# A nanobody against a bacterial NadR/Ttd14 AAA domain protein

The target was a bacterial NadR/Ttd14 AAA domain-containing protein, possibly just one domain of it. The site lay near its C-terminus, where a strand edge runs beside a helix. All structures and binding effects here were computed, and none was measured.

Target sequence: MAGNLKVGVVGACGTGKSELVTRLKKRGIDAHHIAQEHSYTPHMWQIVTNPDILIYLKVSFNVSLERKNFNLTFDEFNEQLQRLRHAEAHADLIINTDSLTPDEVFEDVMTSLLEI

Starting nanobody: QVQLQESGGGLVQAGGSLRLSCAASGRTFSTYSIGWFRQAPGKEREFVAAVNSSGSITYNADSVKGRFTISRDNAKNTVSLQMNSLKPEDTAVYYCAAGDNLILKEETVDYWGQGTQVTVSS

In silico complex, binder last:
């Protein structure tokens, strides 16, 4: 892996950002979860972290509710998506988590990072 | 064996949109990652975007992030590349490519399409 590759992870609530980052760190990867979904600064991910690889985790509203991570309204969920638009447009990897377990997300991300 | 056939190329104005399709025949399409490469005159072929076998993960080159969207429909054995906000720099022959890895490199591609010309006029 080239030098000090820094990985940033963004996504709406319910996408498993913290769990993915924790698992990546255990494998020696310089991974950071970035709370972009809570920021009114569209490019906060870049200011705060400026990662070499940006990973965007997606989830549909209905799947987010099924995971029982929080009581977000549809409007609140859409506000998170709006705050994430800049990061989504700059993401290297975009992962739809709707049909994936945390293990599957981790394995797919690890495989992809090792190929870079 | 997999055969790949591109379609949807053509002439479009800068700022416009175009949708490329890649259709597969032969073996099960759904076992491969599929991507797009492009080659402009006088330049080396470069990676554009790829999607993994299930369609859950996409990988995008820096030059097209936020403008191009790759997707796949395994029921129809097709992959699409939606190209928005096109620039003259996007003018190239676009090739569909299939391989085992999401991060496709020219040397690891197992199957290539014939290519389709995209021309973006100013």

Numbering runs sequentially along each chain, without an antibody scheme. In the starting model, the binder's CDR2 and adjoining framework formed backbone hydrogen bonds along target residues D92 to N96, while CDR3 met the helix end at E115 and I116. Each mutant was made from the working design, the best so far, and compared with it.

## The strand edge and the helix end

Introduced into this binder, T58F with L102V was a large predicted setback. CDR2's T58 had paired its backbone with target I94, and the backbone of CDR3's L102 had bonded to target E115. The mutant had no reliable pose, and neither mutation could be singled out.

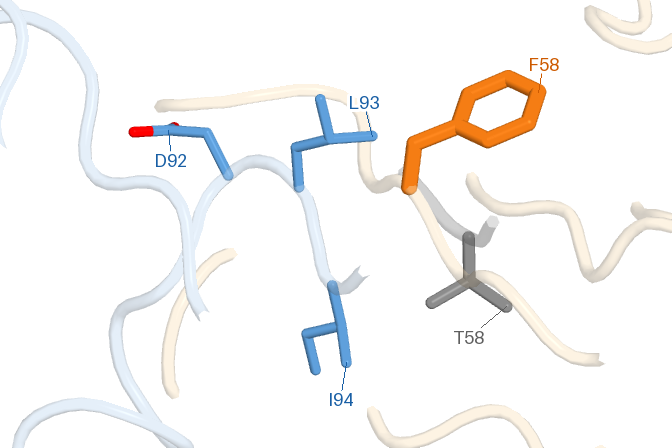
T58F with target D92, L93 and I94; close-ups show old side chains gray, new ones orange and target residues blue. Only one of the repeated predictions is pictured each time, with dashes for its possible hydrogen bonds; the text goes by what most predictions agree on, which may be fewer bonds.

According to the model, I57V with L102K decreased binding. In CDR2, valine kept isoleucine's packing against target I95 and D108. K102 traded the backbone bond to E115 for a salt bridge with D108 and contact with target T111. Binder Y59, N101 and I103 lost some packing, which may have outweighed the charge pair.

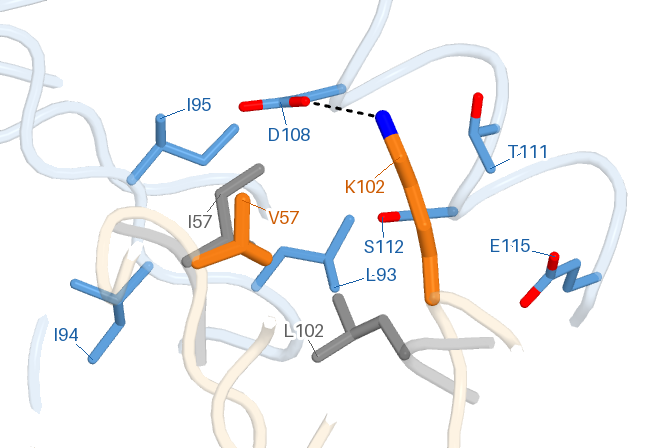
I57V and L102K with target L93, I94, I95, D108, T111, S112 and E115.

The Y59F, K105N mutant was predicted to be a far weaker binder. CDR2's Y59 had rested on target D92 and L93, while CDR3's K105 only grazed E115. Removing a hydroxyl and a positive charge together left no convincing complex.

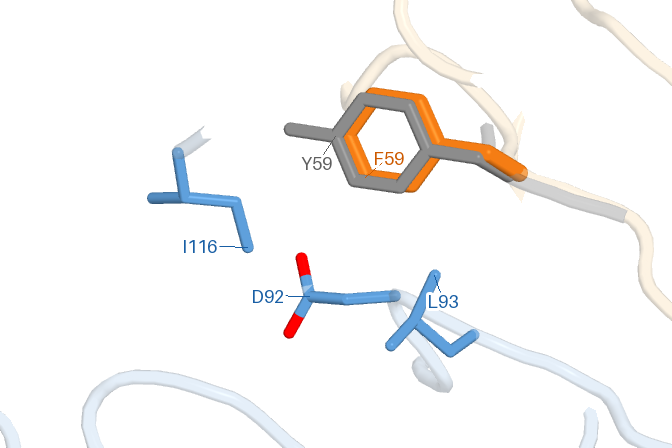
Y59F with target D92, L93 and I116.

For I103F, the computed consequence was a loss in binding. This CDR3 isoleucine had packed against target E115 and I116. Phenylalanine also reached L93 and S112 but lost the backbone bond to E115, so the ring may have shifted the loop unfavorably.

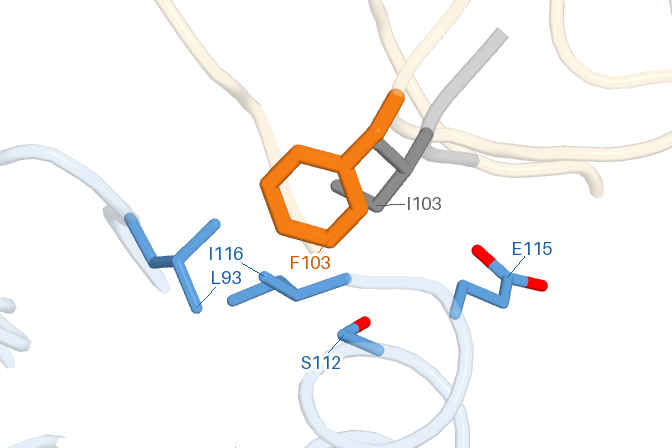
I103F with target L93, S112, E115 and I116.

Judged against the working design, the N101H mutant's predicted hold was about the same. Histidine kept this CDR3 position's packing against target E115 and added a hydrogen bond to it, without evident benefit.

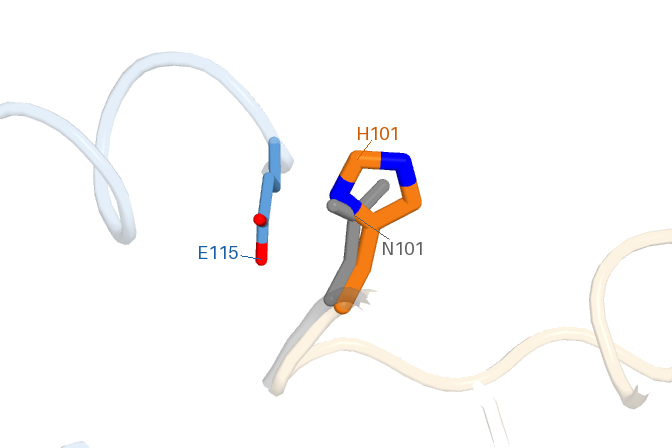
N101H with target E115.

## CDR2 side chains and the CDR3 flank

According to the prediction, I57L with Y59L made the binder much worse at holding the target. The original residues had covered target I95, D108, D92 and L93. No dependable pose remained, suggesting that hydrophobicity alone was insufficient at one or both positions.

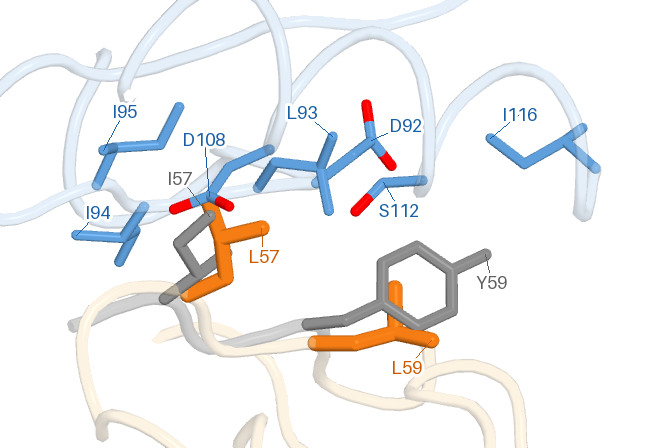
I57L and Y59L with target D92, L93, I94, I95, D108, S112 and I116.

Y59R with N101Y was a major setback for modelled binding. The originals had packed against target D92, L93 and E115. Arginine could in principle pair with D92, but the model found no credible arrangement.

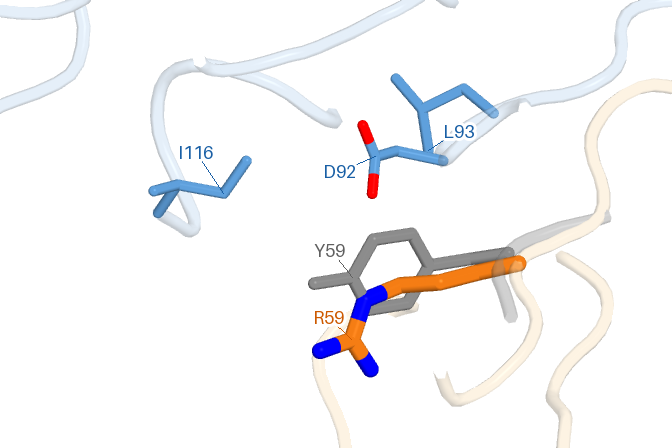
Y59R with target D92, L93 and I116.

In the model, K105Y sharply decreased binding and left the pose unresolved. The lysine's faint contact with target E115 hardly explained this, though its charge may have mattered near such an acidic surface.

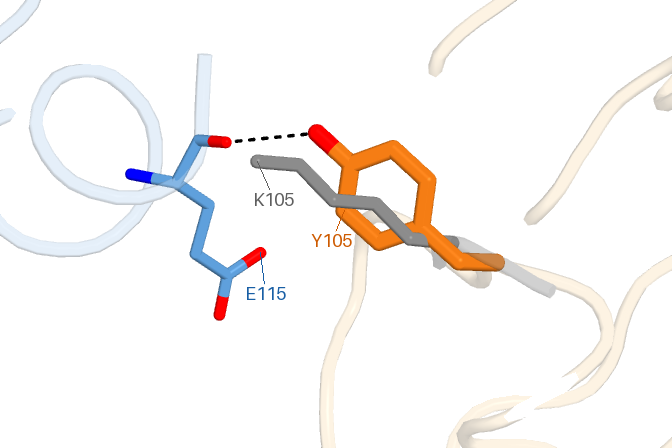
K105Y with target E115.

The Y59K mutant was expected to bind far more weakly, and had no reliable pose. This isolated position 59: a flexible, charged chain apparently could not replace the ring against target D92 and L93.

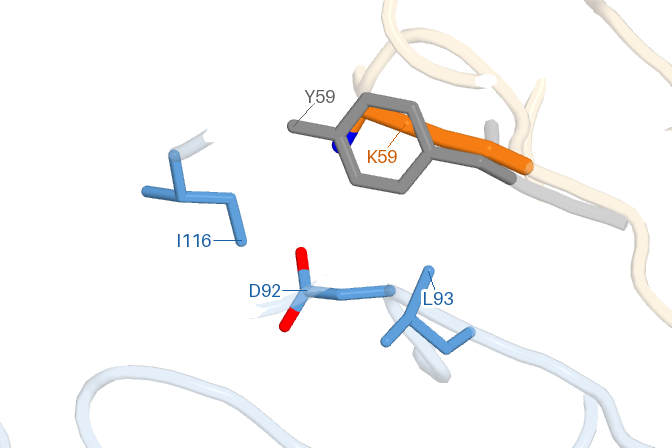
Y59K with target D92, L93 and I116.

## Around target N96 and D92

S56T with Y59A made little computed difference to binding. In CDR2, T56 kept serine's backbone bond to target N96 and added packing against L100, while A59 only brushed D92 and L93. Binder N101 gained a hydrogen bond to E115 as L102 and I103 lost theirs. Tyrosine was thus dispensable here, though gains and losses may have cancelled.

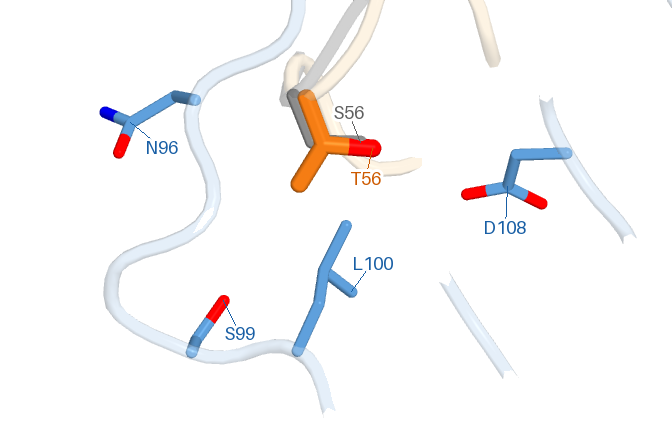
S56T with target N96, S99, L100 and D108.

With S56H and Y59N, the predicted hold was looser. H56 kept the bond to target N96, added one to S99 and touched L100. N59 exchanged tyrosine's packing for a hydrogen bond to the D92 backbone. Such bonds may not repay the cost of stripping water from polar groups.

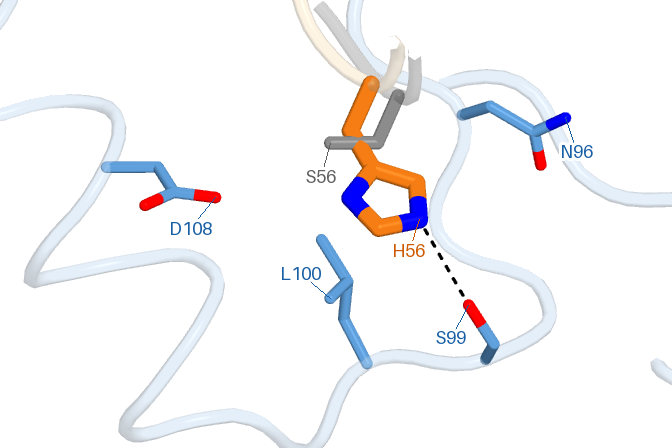
S56H with target N96, S99, L100 and D108.

Y59F with L102P was predicted to make the binder far worse at holding the target. The originals had contacted target D92, L93 and E115, and no trustworthy pose survived. Proline restricts the backbone and lacks an amide hydrogen, but Y59F had also appeared in an earlier mutant without a pose.

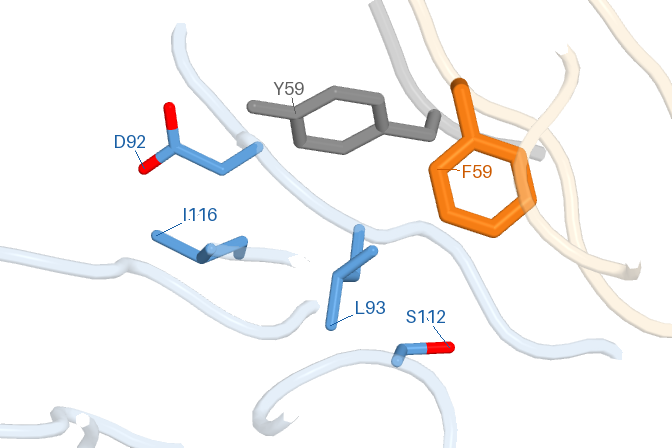
Y59F with target D92, L93, S112 and I116.

Introduced together, Y59W and I103S were a severe predicted setback, with no settled complex. Tryptophan may have crowded target D92 and L93, or serine may have removed useful hydrophobic cover from I116.

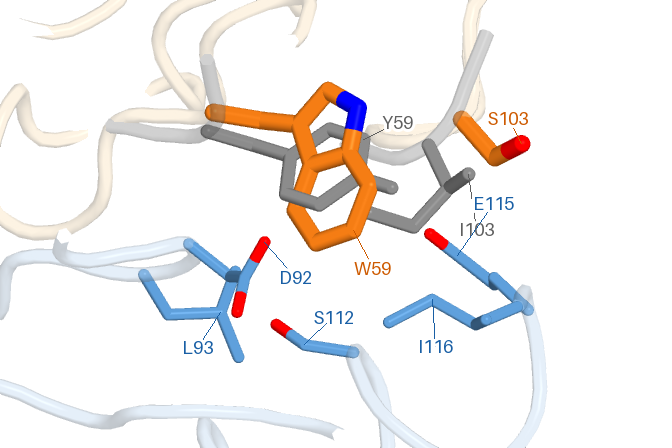
Y59W and I103S with target D92, L93, S112, E115 and I116.

According to the model, S56Y with N101Y decreased binding. Y56 kept the bond to target N96 and added packing against S99 and L100, while Y101 still lay against E115. Extra bulk brought no benefit, but the surviving pose suggested Y59R had been the larger problem in the earlier N101Y mutant.

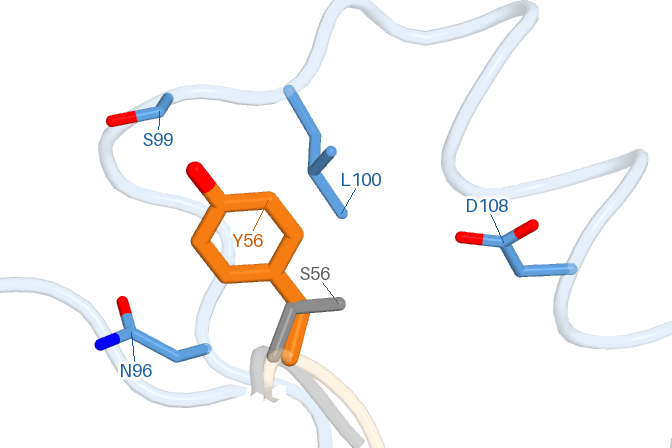
S56Y with target N96, S99, L100 and D108.

The S56T, N101Q mutant was a stronger predicted binder and became the working design. The backbone bond to target N96 and the packing against E115 were unchanged, so contacts did not explain the gain. Threonine's preference for strands may have helped, though neither mutation was tested alone.

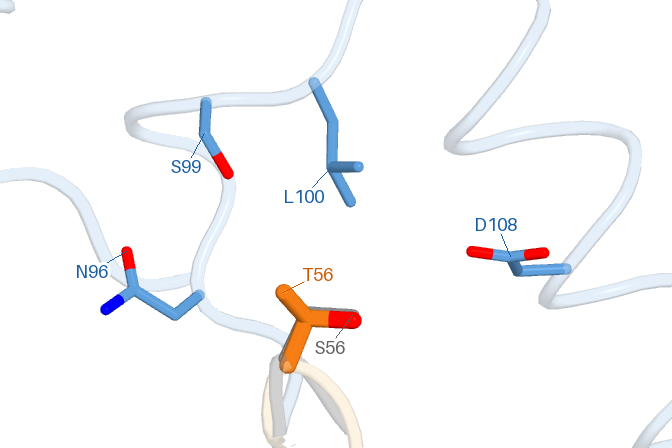
S56T with target N96, S99, L100 and D108.

## The strand pairing and target E115

For T58Y, the computed consequence was a large loss in binding. Threonine had paired its backbone with target I94, and the mutant had no dependable pose. Together with the T58F mutant, this suggested that an aromatic ring did not fit here.

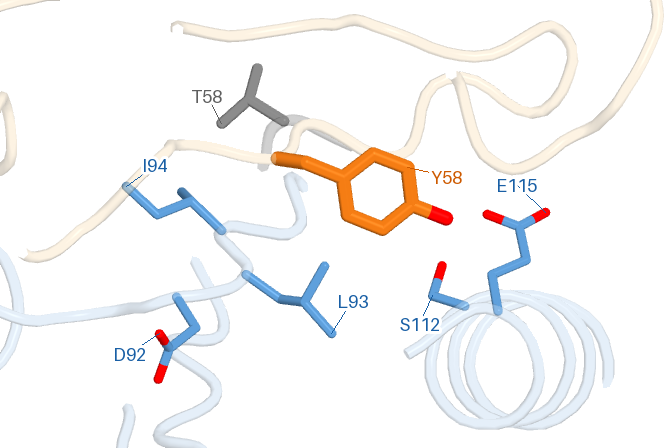
T58Y, laid onto the earlier design's pose, with target D92, L93, I94, S112 and E115.

Judged against the working design, the Q101S, E106K mutant had a firmer predicted hold, and both mutations were kept. S101 replaced packing with a hydrogen bond to target E115. Binder Y59 gained contact with I116, while L102 and I103 lost their backbone bonds to E115. CDR3 position 106 made no steady contact before or after, but its charge reversal may have suited the acidic target. The credit could not be divided.

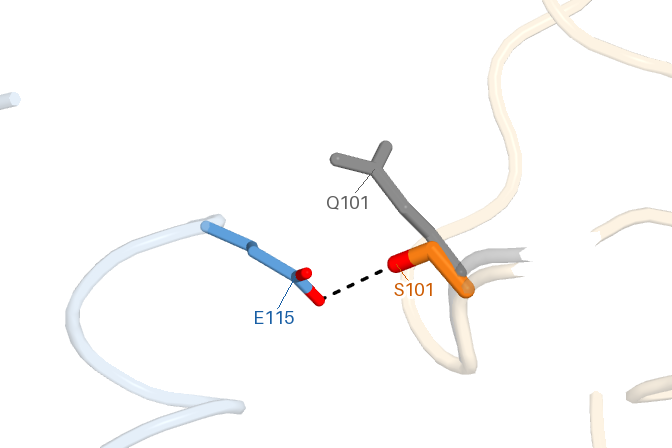
Q101S with target E115.

According to the prediction, T56S with Y59R made the binder much worse at holding the target. T56 had contacted target N96 and L100, and Y59 had covered D92, L93 and I116. The pose became uncertain, as with every positive charge tried at 59. Serine had been tolerated at 56, making arginine the likelier cause.

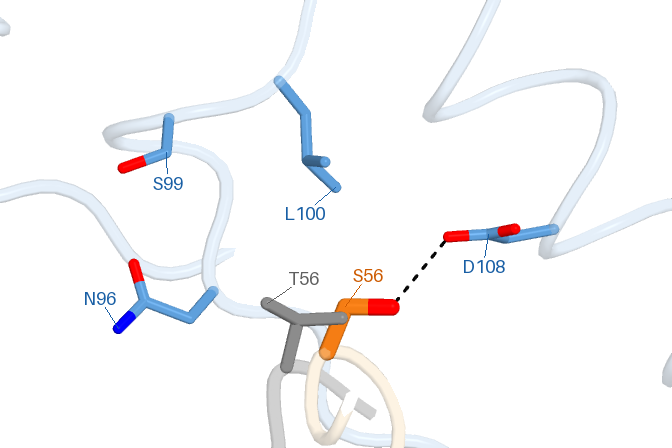
T56S with target N96, S99, L100 and D108.

Introduced into this binder, I57S was a predicted improvement and was kept. Isoleucine had packed against target I95 and D108, whereas serine only skimmed these and I94. Binder Y59 also lost contact with L93. Reduced packing did not explain the gain, though a small polar group may be a better neighbor for D108's carboxylate.

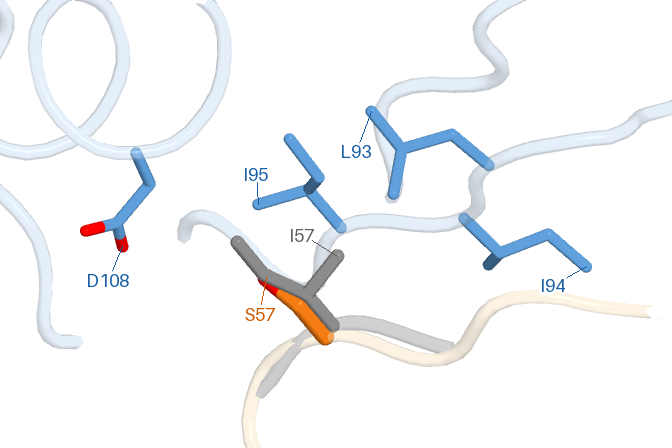
I57S with target L93, I94, I95 and D108.

## The whole interface

The best design carried S56T, I57S, N101S and E106K. It was predicted to bind far better than the start, with a confidently modelled interface.

Final nanobody: QVQLQESGGGLVQAGGSLRLSCAASGRTFSTYSIGWFRQAPGKEREFVAAVNSSGTSTYNADSVKGRFTISRDNAKNTVSLQMNSLKPEDTAVYYCAAGDSLILKKETVDYWGQGTQVTVSS

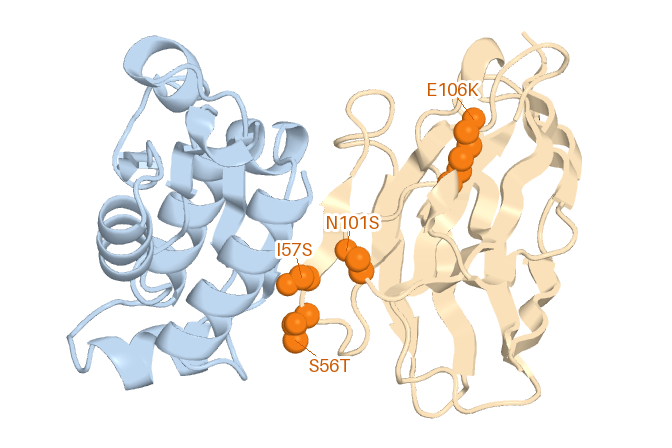
The final complex, with the target pale blue, the binder pale orange and side chains differing from the start as orange spheres.

The predictions favored a binder that paired its backbone with the target's edge: T56 with N96, T58 with I94, and framework N60 and G66 with D92 and A89. Framework K65 added a salt bridge to D92, although these framework positions were never varied. Among side chains, the models favored threonine at 56 and 58, small polar serine at 57, and tyrosine at 59 against target D92 and I116. At 59, only the small alanine and asparagine substitutes retained a pose.

At the helix end, the favored CDR3 had S101 hydrogen-bonded to target E115, hydrophobic I103 against S112, E115 and I116, and lysines at 105 and 106, with K105 bonding to the E115 backbone. The predictions argued against aromatic rings at 58, 103 and 105 and positive charge at 59. More tentatively, since these came only in pairs of mutations, they disfavored bulk at 56 and replacing L102.